An antibody Fv against a tetratricopeptide repeat protein

The target, a tetratricopeptide repeat protein from Cytophagales, has the sequence: MQEERLKILLQYLEEEPDEPFNIYGVAMEYLNSNPGKALFYLEQLLNEHPDYVPTYYHAAALYFEMEQFERAKEVYKKGIEIAHQKQNNRAYDELKRAYRMFLDEIE

The starting Fv has these heavy (VH) and light (VL) variable domains: VH: QVQLQQPGAELVKPGASVKLSCKASGYTFTKHAMHWVKQRPGRGLEWIGRISPRKDLIKYNEKFKSKATLTVDKPSSTAYMQLSSLTSEDSAVYYCARADPTALYAFRYWGQGTTLTVSS VL: QAVVTQESALTTSPGETVTLTCRSSTGAVANGYLANWVQEKPDHLFTGLIGGTDDRLPGVPARFSGSLIGDKAALTITGAQTEDEAIYFCALSNVNSWVFGGGTKLTVL

The two are predicted to dock like this:
């Protein structure tokens, strides 16, 4: 089931490789099964599509799980900034909550 | 068949600029990122940067950010790398290498390389 | 900035299994890196072998495989052939950038 879904998502990515939704879809499918590949695609989104708000929560959380705490902090802070600039109040609130939890956990 | 055609050699003077070309054929040019790689004898390979041709999405190695400029010409399916303010340290073989559309396979196909000589 | 380290040279014999490794100075490869493996043969003939750390590219002989071993990326050649004598580079991805190792010269005697 998940392998079939991944195959379909990779086909969409191959058809439109520069669309952030397609990059994000593949990243989410790898998130639990292959965190290294998930991070690769999330890093592509951070670099090539910095205004794609959904990236930041997942990229920061994955950096935190990998014990890359300074990268996680940078990504949370950038995501909060971008969500604010885009007036995305839901993402802004979610990212601030996640960032606070992250800070409490590393202390 | 995928082909990346590069000129064999370029001779330039110190302080000048040069624009190296990589003409692609045998695939849909806009679906594949193009990487550029520098090789000096005894110094291995250095990644210079990548360009995604559809939207000109570019990432540079920080070491090369002030040296190299990546562009594409979609109608001719040609990638370019301009190197500025040339010194003897820029004498090297420069390759283009094509990624797959999924990007995980960054260096699947390679050009034959252009030998750049920076000499008075 | 990361330094990517490979064995400088390895010697094997036809039919033997040999493993080349690729290590990052900044941490375990499993924790934020993906490997590509590239073969260089004489006259600057470069060919991609492995992407995504463990994905063999189409047309690459099945004797080549990629994996993680401990903190390192690994290229294993199971049943080495004389034609496998070459220089093998790994490239590790990190933060949407790539760093090449110094390359391993593989001799097959």
């Amino acid at each position: 089931m998940q392998e079939e879904r991944l195959k379909i998502l990779l086909q969409y990515l191959e058809e439109e490789p520069d669309e952030p939704f397609n990059i994000y879809g593949v990243a989410m499918e790898y998130l639990n099964s292959n965190p290294g590949k998930a991070l690769f695609y999330l890093e592509q989104l951070l670099n090539e599509h910095p205004d794609y708000v959904p990236t930041y929560y997942h990229a920061a959380a994955l950096y935190f799980e990998m014990e890359q705490f300074e990268r996680a902090k940078e990504v949370y802070k950038k995501g909060i900034e971008i969500a604010h600039q885009k007036q995305n109040n839901r993402a802004y609130d979610e990212l601030k909550r996640a960032y606070r939890m992250f800070l409490d956990e590393i202390e | 068949q995928v082909q990346l055609q590069q000129p064999g050699a370029e001779l330039v003077k110190p302080g000048a600029s040069v624009k190296l070309s990589c003409k692609a054929s045998g695939y849909t040019f806009t679906k594949h990122a193009m990487h550029w790689v520098k090789q000096r004898p005894g110094r291995g390979l250095e990644w210079i940067g990548r360009i995604s041709p559809r939207k000109d999405l570019i990432k540079y190695n920080e070491k090369f950010k002030s040296k190299a400029t990546l562009t594409v010409d979609k109608p001719s399916s040609t990638a370019y790398m301009q190197l500025s303010s040339l010194t003897s340290e820029d004498s090297a073989v420069y390759y283009c290498a094509r990624a797959d559309p999924t990007a995980l396979y960054a260096f699947r196909y390679w050009g034959q390389g252009t030998t750049l000589t920076v000499s008075s | 900035q990361a330094v990517v380290t490979q064995e400088s040279a390895l010697t094997t014999s036809p039919g033997e299994t040999v493993t080349l490794t690729c290590r990052s100075s900044t941490g375990a490869v499993a924790n934020g890196y993906l490997a590509n493996w590239v073969q260089e043969k004489p006259d600057h003939l470069f060919t991609g072998l492995i992407g995504g750390t463990d994905d063999r590219l189409p047309g690459v002989p099945a004797r080549f495989s990629g994996s993680l071993i401990g903190d390192k990326a690994a290229l294993t050649i199971t049943g080495a052939q004389t034609e496998d004598e070459a220089i093998y580079f790994c490239a590790l991805s990190n933060v949407n950038s790539w760093v090449f190792g110094g390359g391993t010269k593989l001799t097959v005697l």

The site is largely helical. Acidic residues, including Glu14, Glu16, Asp18, Glu43 and Glu48, lie alongside the aromatic Phe40 and Tyr41 and the basic Lys37. Antibody residues are labelled VH or VL and numbered sequentially along each chain; unlabelled residues belong to the target. All structures and binding outcomes here come from calculation, not measurement.

The first design makes the swaps VH Ser52→Asn/VL Ser93→Gly/VL Asn94→Asp/VL Val95→Asp. Predicted affinity falls sharply from that of the start. The new aspartates sit near like charges, VL Asp94 by Glu43 and VL Asp95 by Glu48, while VL Gly93 gives up the serine's contact with Phe40. The Fv shifts on the target, and repulsion plausibly outweighs new hydrogen bonds to Asn47 and Glu48.

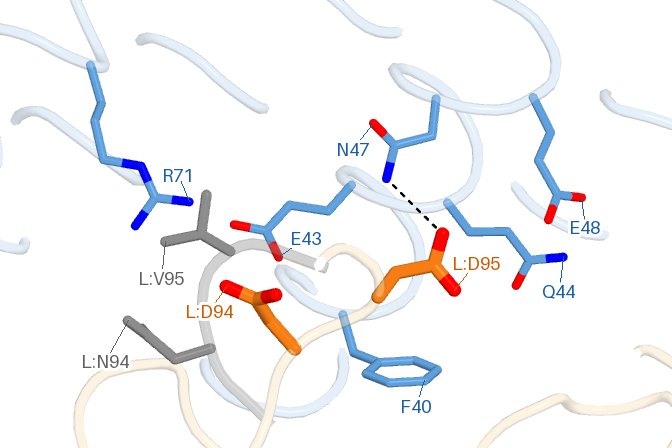
VL Val95→Asp/VL Asn94→Asp near Glu43, Gln44, Asn47 and Glu48, with the old binder overlaid on the new pose, old side chains gray, new ones orange and target residues blue. Dashes in these pictures mark polar contacts in a single prediction; the description keeps to bonds found in a majority of the models.

With VH Thr102→Tyr/VL Asn31→Asp, the design scores far below the start. VH Thr102, in CDR-H3, rests against Leu13 and Glu14 and hydrogen-bonds through its backbone to Tyr41, while the backbone of VL Asn31 bonds to Gln68. The variant has no reliable placement, so crowding by the tyrosine is only a possibility.

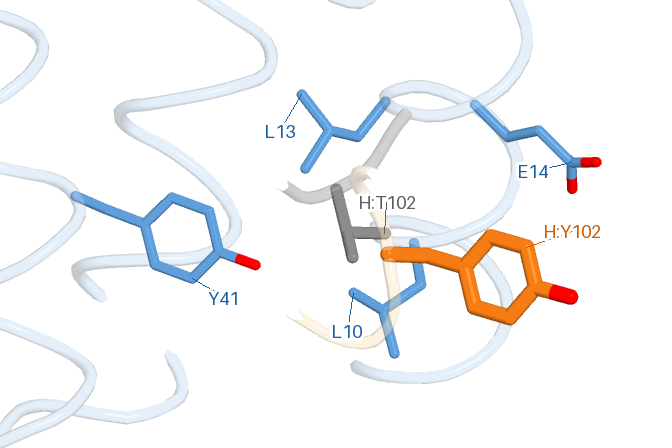
VH Thr102→Tyr with Leu10, Leu13, Glu14 and Tyr41.

The combination VH Arg50→Tyr/VL Gly52→Trp/VL Asn94→Arg/VL Val95→Tyr is strongly disfavored by the calculation. It removes the salt bridge from VH Arg50 to Glu48 and adds bulk at light-chain positions beside Lys37 and Glu43. No dependable complex emerges to show which change matters.

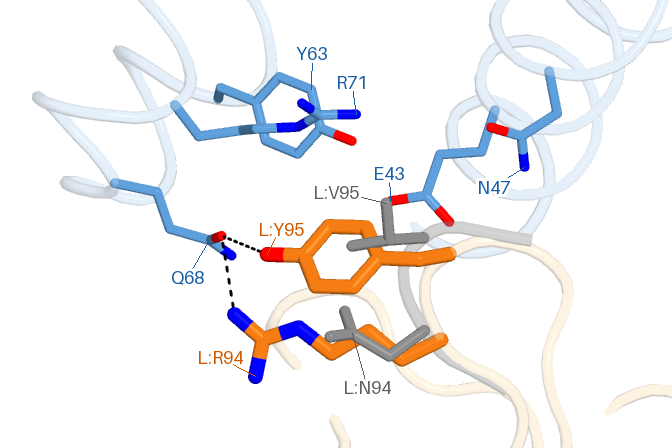
VL Val95→Tyr/VL Asn94→Arg with Glu43, Asn47, Tyr63, Gln68 and Arg71.

A design carrying VH His32→Tyr/VL Gly32→Arg/VL Asn94→Thr/VL Ser97→Thr is expected to be a much weaker binder than the start. The original residues touch the target lightly or not at all, and among their replacements only VL Arg32 grazes it, at Gln68. The contacts leave so large a loss unexplained.

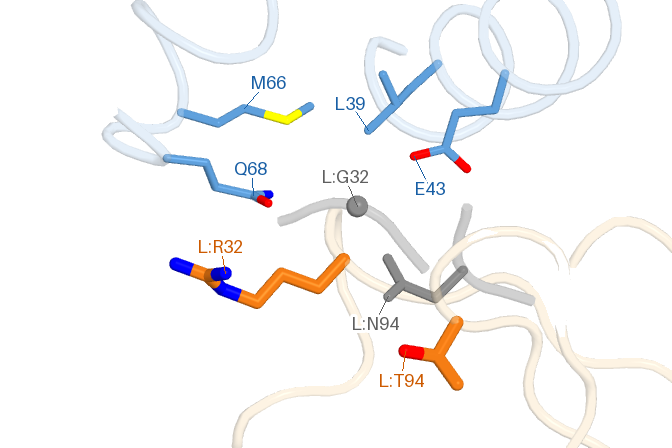
VL Gly32→Arg/VL Asn94→Thr with Leu39, Glu43, Met66 and Gln68.

The pair VH Pro101→Thr/VL Leu34→His is expected to hurt considerably. VH Pro101 lies against Glu14 and Pro17, and VL Leu34, in CDR-L1, covers Gly36, Lys37 and Phe40. Polar replacements may suit these packing roles poorly, though the variant's position on the target is too uncertain to tell.

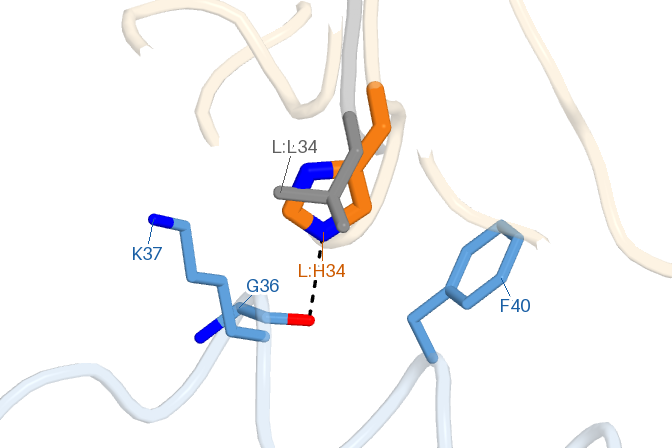
VL Leu34→His with Gly36, Lys37 and Phe40.

On making VH Ala33→Tyr/VH Lys55→Arg/VH Leu104→Ala/VH Tyr105→Gln, predicted affinity rises, and this becomes the best design so far. Where alanine made no steady contact, VH Tyr33 in CDR-H1 reaches Gln44 and Glu48 and hydrogen-bonds to the former. In CDR-H2, the lysine merely leaned on Asp18, whereas VH Arg55 forms salt bridges with Asp18 and Glu48 and bonds to the Glu48 backbone. Its broad guanidinium group is well suited to linking neighboring acceptors. VH Ala104 keeps Phe40 but loses the leucine's contacts with Lys37 and Tyr41, and VH Gln105 makes no lasting contact. The tyrosine and arginine are plausible contributors, but neither is tested alone.

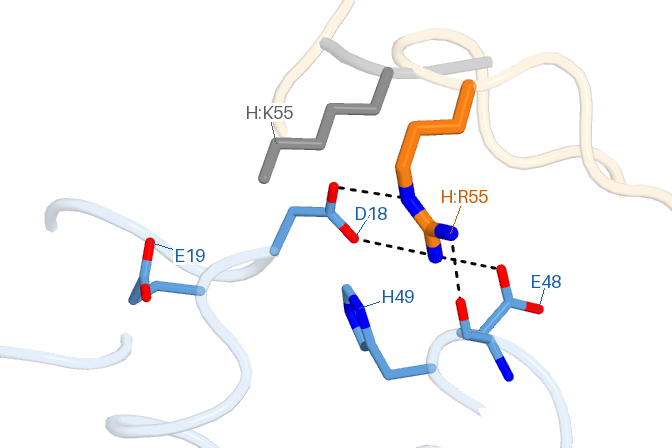
VH Lys55→Arg with Asp18, Glu19, Glu48 and His49.

Adding VL Tyr33→Leu/VL Leu34→Tyr gives a design that scores below the best so far. VL Tyr34 retains the leucine's packing and adds hydrogen bonds to the backbone of Gly36 and Phe40. However, VL Leu33 loses the tyrosine's contact with Leu39 and its hydrogen bond to Gln68, and VH Tyr33 lets go of Gln44. The gains apparently fail to cover the losses.

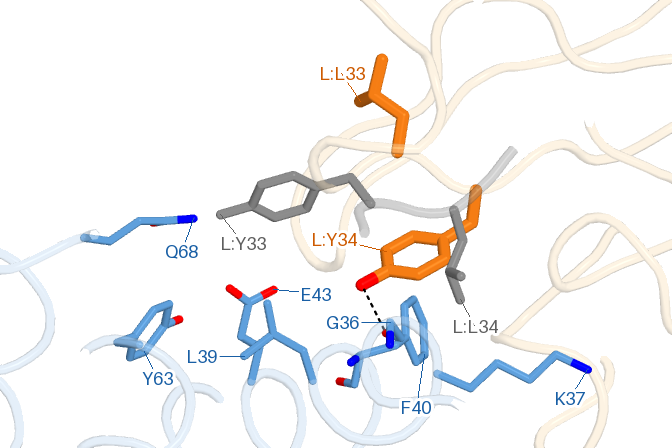
VL Leu34→Tyr/VL Tyr33→Leu with Gly36, Lys37, Leu39, Phe40 and Gln68.

The single swap VL Asn31→Asp is disfavored by the calculation relative to the best design so far. A glancing contact with Met66 gives way to one with Gln68, and VH Arg54 gains a salt bridge to Asp18. These contacts do not explain the drop, although added negative charge may be unwelcome near an acidic target.

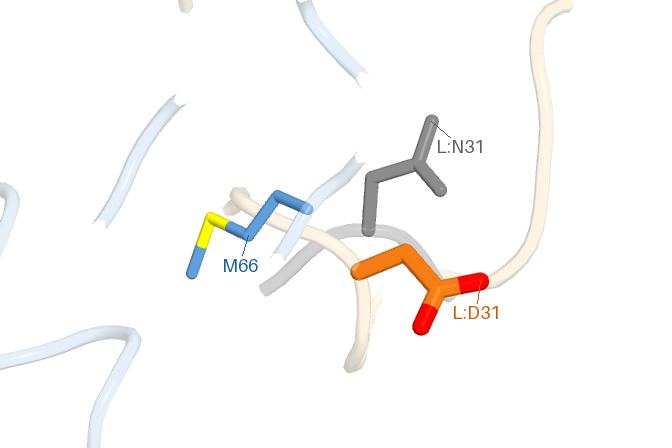
VL Asn31→Asp with Met66.

With VH Arg55→Leu/VL Asn31→Tyr/VL Gly32→Ala/VL Leu34→Gln, predicted affinity falls steeply. Leucine cannot reproduce the arginine's salt bridges to Asp18 and Glu48, and glutamine puts a polar group where VL Leu34 meets Phe40. Either could be costly, but the calculation finds no convincing way to seat this Fv.

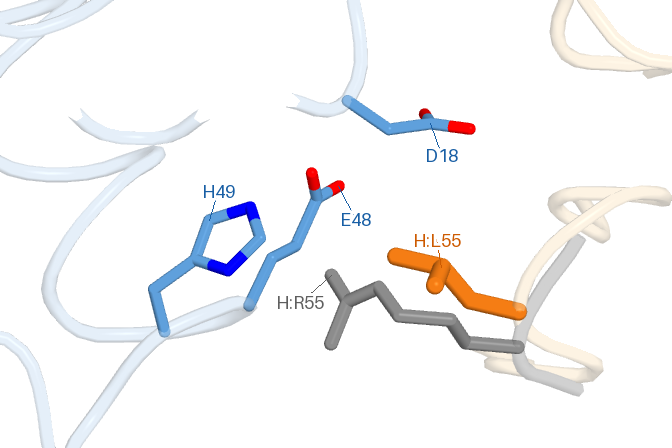
VH Arg55→Leu with Asp18, Glu48 and His49.

On its own, VL Gly32→Arg is expected to hurt. The arginine lies against Met66, which glycine only brushed. Elsewhere some bonds form, while those from VH Tyr33 to Gln44 and from VL Asn96 to the Glu43 backbone disappear. A side chain here may disturb the fit of both chains.

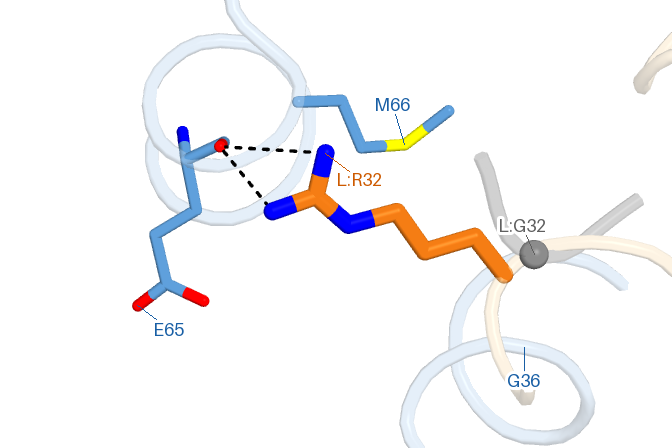
VL Gly32→Arg with Gly36, Glu65 and Met66.

The design with VH Arg55→His/VL Gly52→Ala is expected to be a weaker binder than the best so far. VH His55 hydrogen-bonds to Asp18 but forms no salt bridge and misses Glu48. VL Ala52 skims Lys37 just as glycine did, so the shorter, largely neutral histidine is the likelier cause.

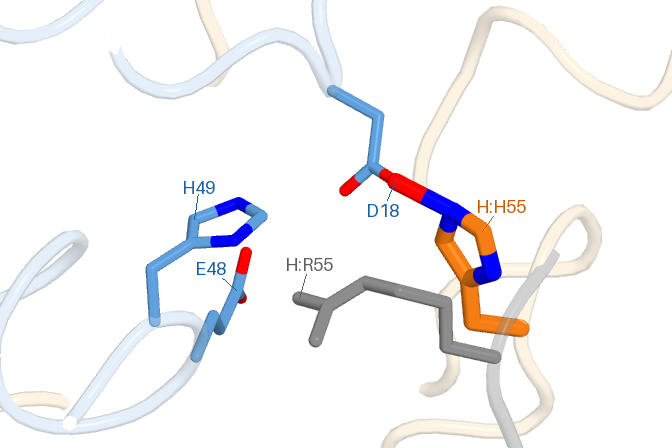
VH Arg55→His with Asp18, Glu48 and His49.

The pair VH Arg54→Gly/VH Lys59→Ile is favored by the calculation, and both CDR-H2 swaps join the best design so far. VH Ile59 settles against Asn47, which the lysine scarcely reached, while VL Asn96 loses its contact there. VH Gly54 gives up the arginine's packing on Asp18. That arginine had no salt bridge in the parent design, which may explain why it can be spared.

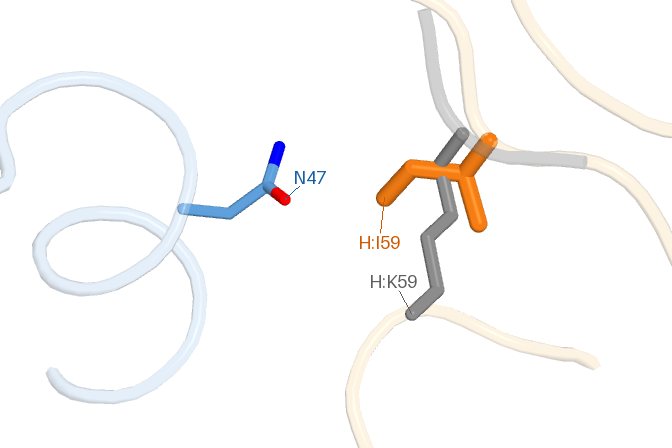
VH Lys59→Ile with Asn47.

With VH Ala103→Ile added, predicted affinity rises again, and the swap is kept. Isoleucine, like alanine, only grazes Tyr41, so the changes lie around it. VH Tyr33 gains a hydrogen bond to Glu48, VH Gln105 meets Phe40, and a backbone bond to Tyr41 passes from VH Pro101 to VH Ala104. The branched side chain may act indirectly by settling CDR-H3.

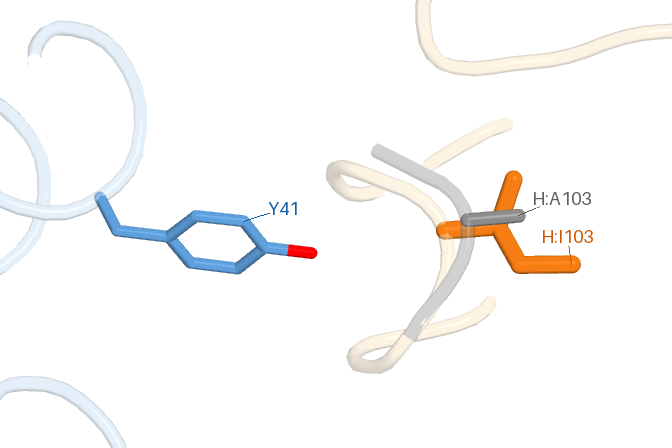
VH Ala103→Ile with Tyr41.

The set VH Ile59→Lys/VH Asp100→Arg/VL Gly32→Asp/VL Val95→Pro scores far below the best design so far. VH Arg100 gains a salt bridge to Glu14, and VL Pro95 extends the valine's contact with Glu43 to Phe40 and Gln44. Against this, VH Lys59 loses Asn47, VL Ser93 leaves Phe40, and VL Asn96 drops its bond to the Glu43 backbone. VL Asp32 merely brushes Gln68. Proline may distort CDR-L3, but its effect cannot be separated from the rest.

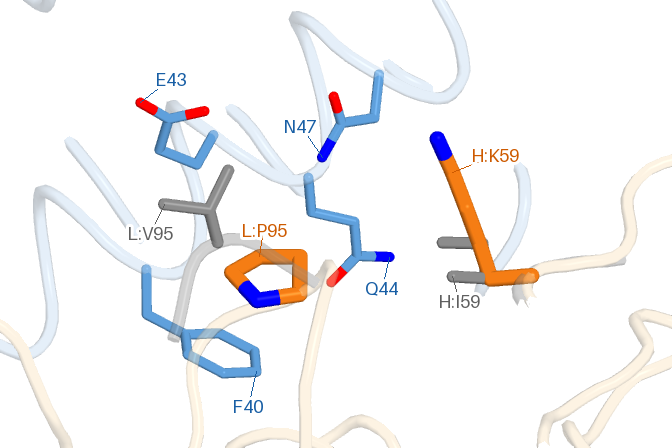
VL Val95→Pro/VH Ile59→Lys near Phe40, Glu43, Gln44 and Asn47, with the old binder overlaid on the new pose.

The swaps VH Lys31→Thr/VH Tyr33→Val/VH Thr102→Gly/VL Asn96→Val are expected to hurt greatly. VH Thr31 keeps Pro17 but loses the lysine's salt bridge to Glu16 and bond to the Glu15 backbone. VH Val33 cannot make the tyrosine's hydrogen bonds, and VL Val96 loses the bond to Glu43. VH Gly102 still bonds to Tyr41 through its backbone but no longer packs against Leu10, Leu13 and Glu14. The loss is probably shared among them.

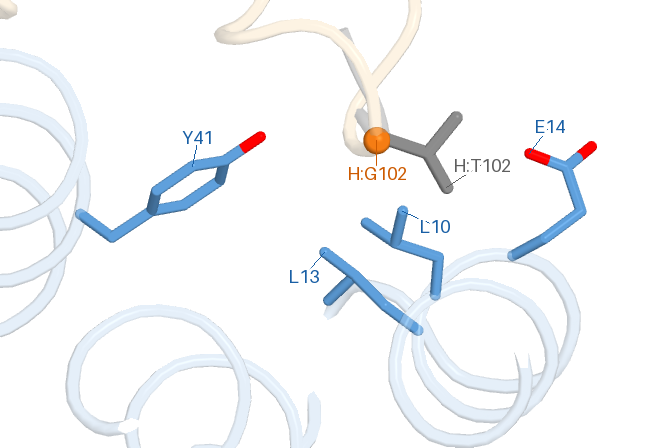
VH Thr102→Gly with Leu10, Leu13, Glu14 and Tyr41.

The best design overall carries VH Ala33→Tyr/VH Arg54→Gly/VH Lys55→Arg/VH Lys59→Ile/VH Ala103→Ile/VH Leu104→Ala/VH Tyr105→Gln, with VL unchanged. It is expected to be a much stronger binder than the start, and its interface is modelled with confidence.

Its sequences are: VH: QVQLQQPGAELVKPGASVKLSCKASGYTFTKHYMHWVKQRPGRGLEWIGRISPGRDLIIYNEKFKSKATLTVDKPSSTAYMQLSSLTSEDSAVYYCARADPTIAQAFRYWGQGTTLTVSS VL: QAVVTQESALTTSPGETVTLTCRSSTGAVANGYLANWVQEKPDHLFTGLIGGTDDRLPGVPARFSGSLIGDKAALTITGAQTEDEAIYFCALSNVNSWVFGGGTKLTVL

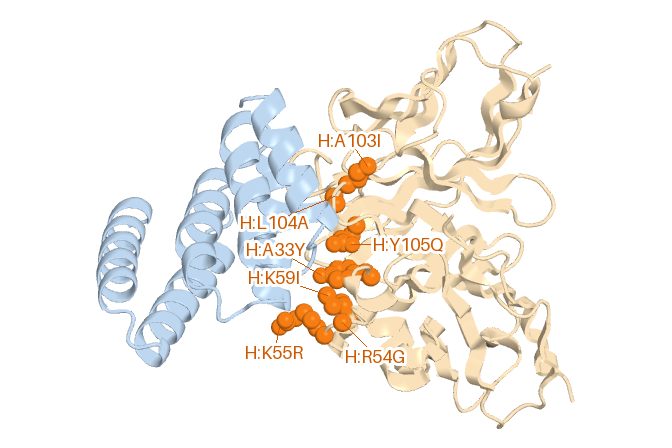
The final complex, with the target pale blue, the Fv pale orange and side chains that differ from the start as orange spheres.

For this target, the predictions favor positive charges placed to reach the acids: VH Lys31 at Glu16, VH Arg50 at Glu48 and VH Arg55 at Asp18. VH Tyr33 supplies a ring and a hydrogen-bonding tip for Gln44 and Glu48, while VH Ile59 packs against Asn47. In CDR-H3 they favor compact VH Pro101 and VH Thr102 against Pro17 and the helix bearing Leu13, isoleucine at VH 103, and backbone bonds to Tyr41. Phe40 is enclosed by VH Ala104, VH Gln105, VL Leu34, VL Ser93 and VL Trp98, while VL Asp54 and VL Asp55 pair with Lys37, and VL Val95 and VL Asn96 hold Glu43.

The calculation disfavors aspartate at VL 31 and arginine in place of VL Gly32, each tested alone. Evidence from combined swaps also argues against acids facing Glu43 and Glu48, neutral residues at VH 55, replacing VL Leu34, and either a bulky side chain or none at VH 102.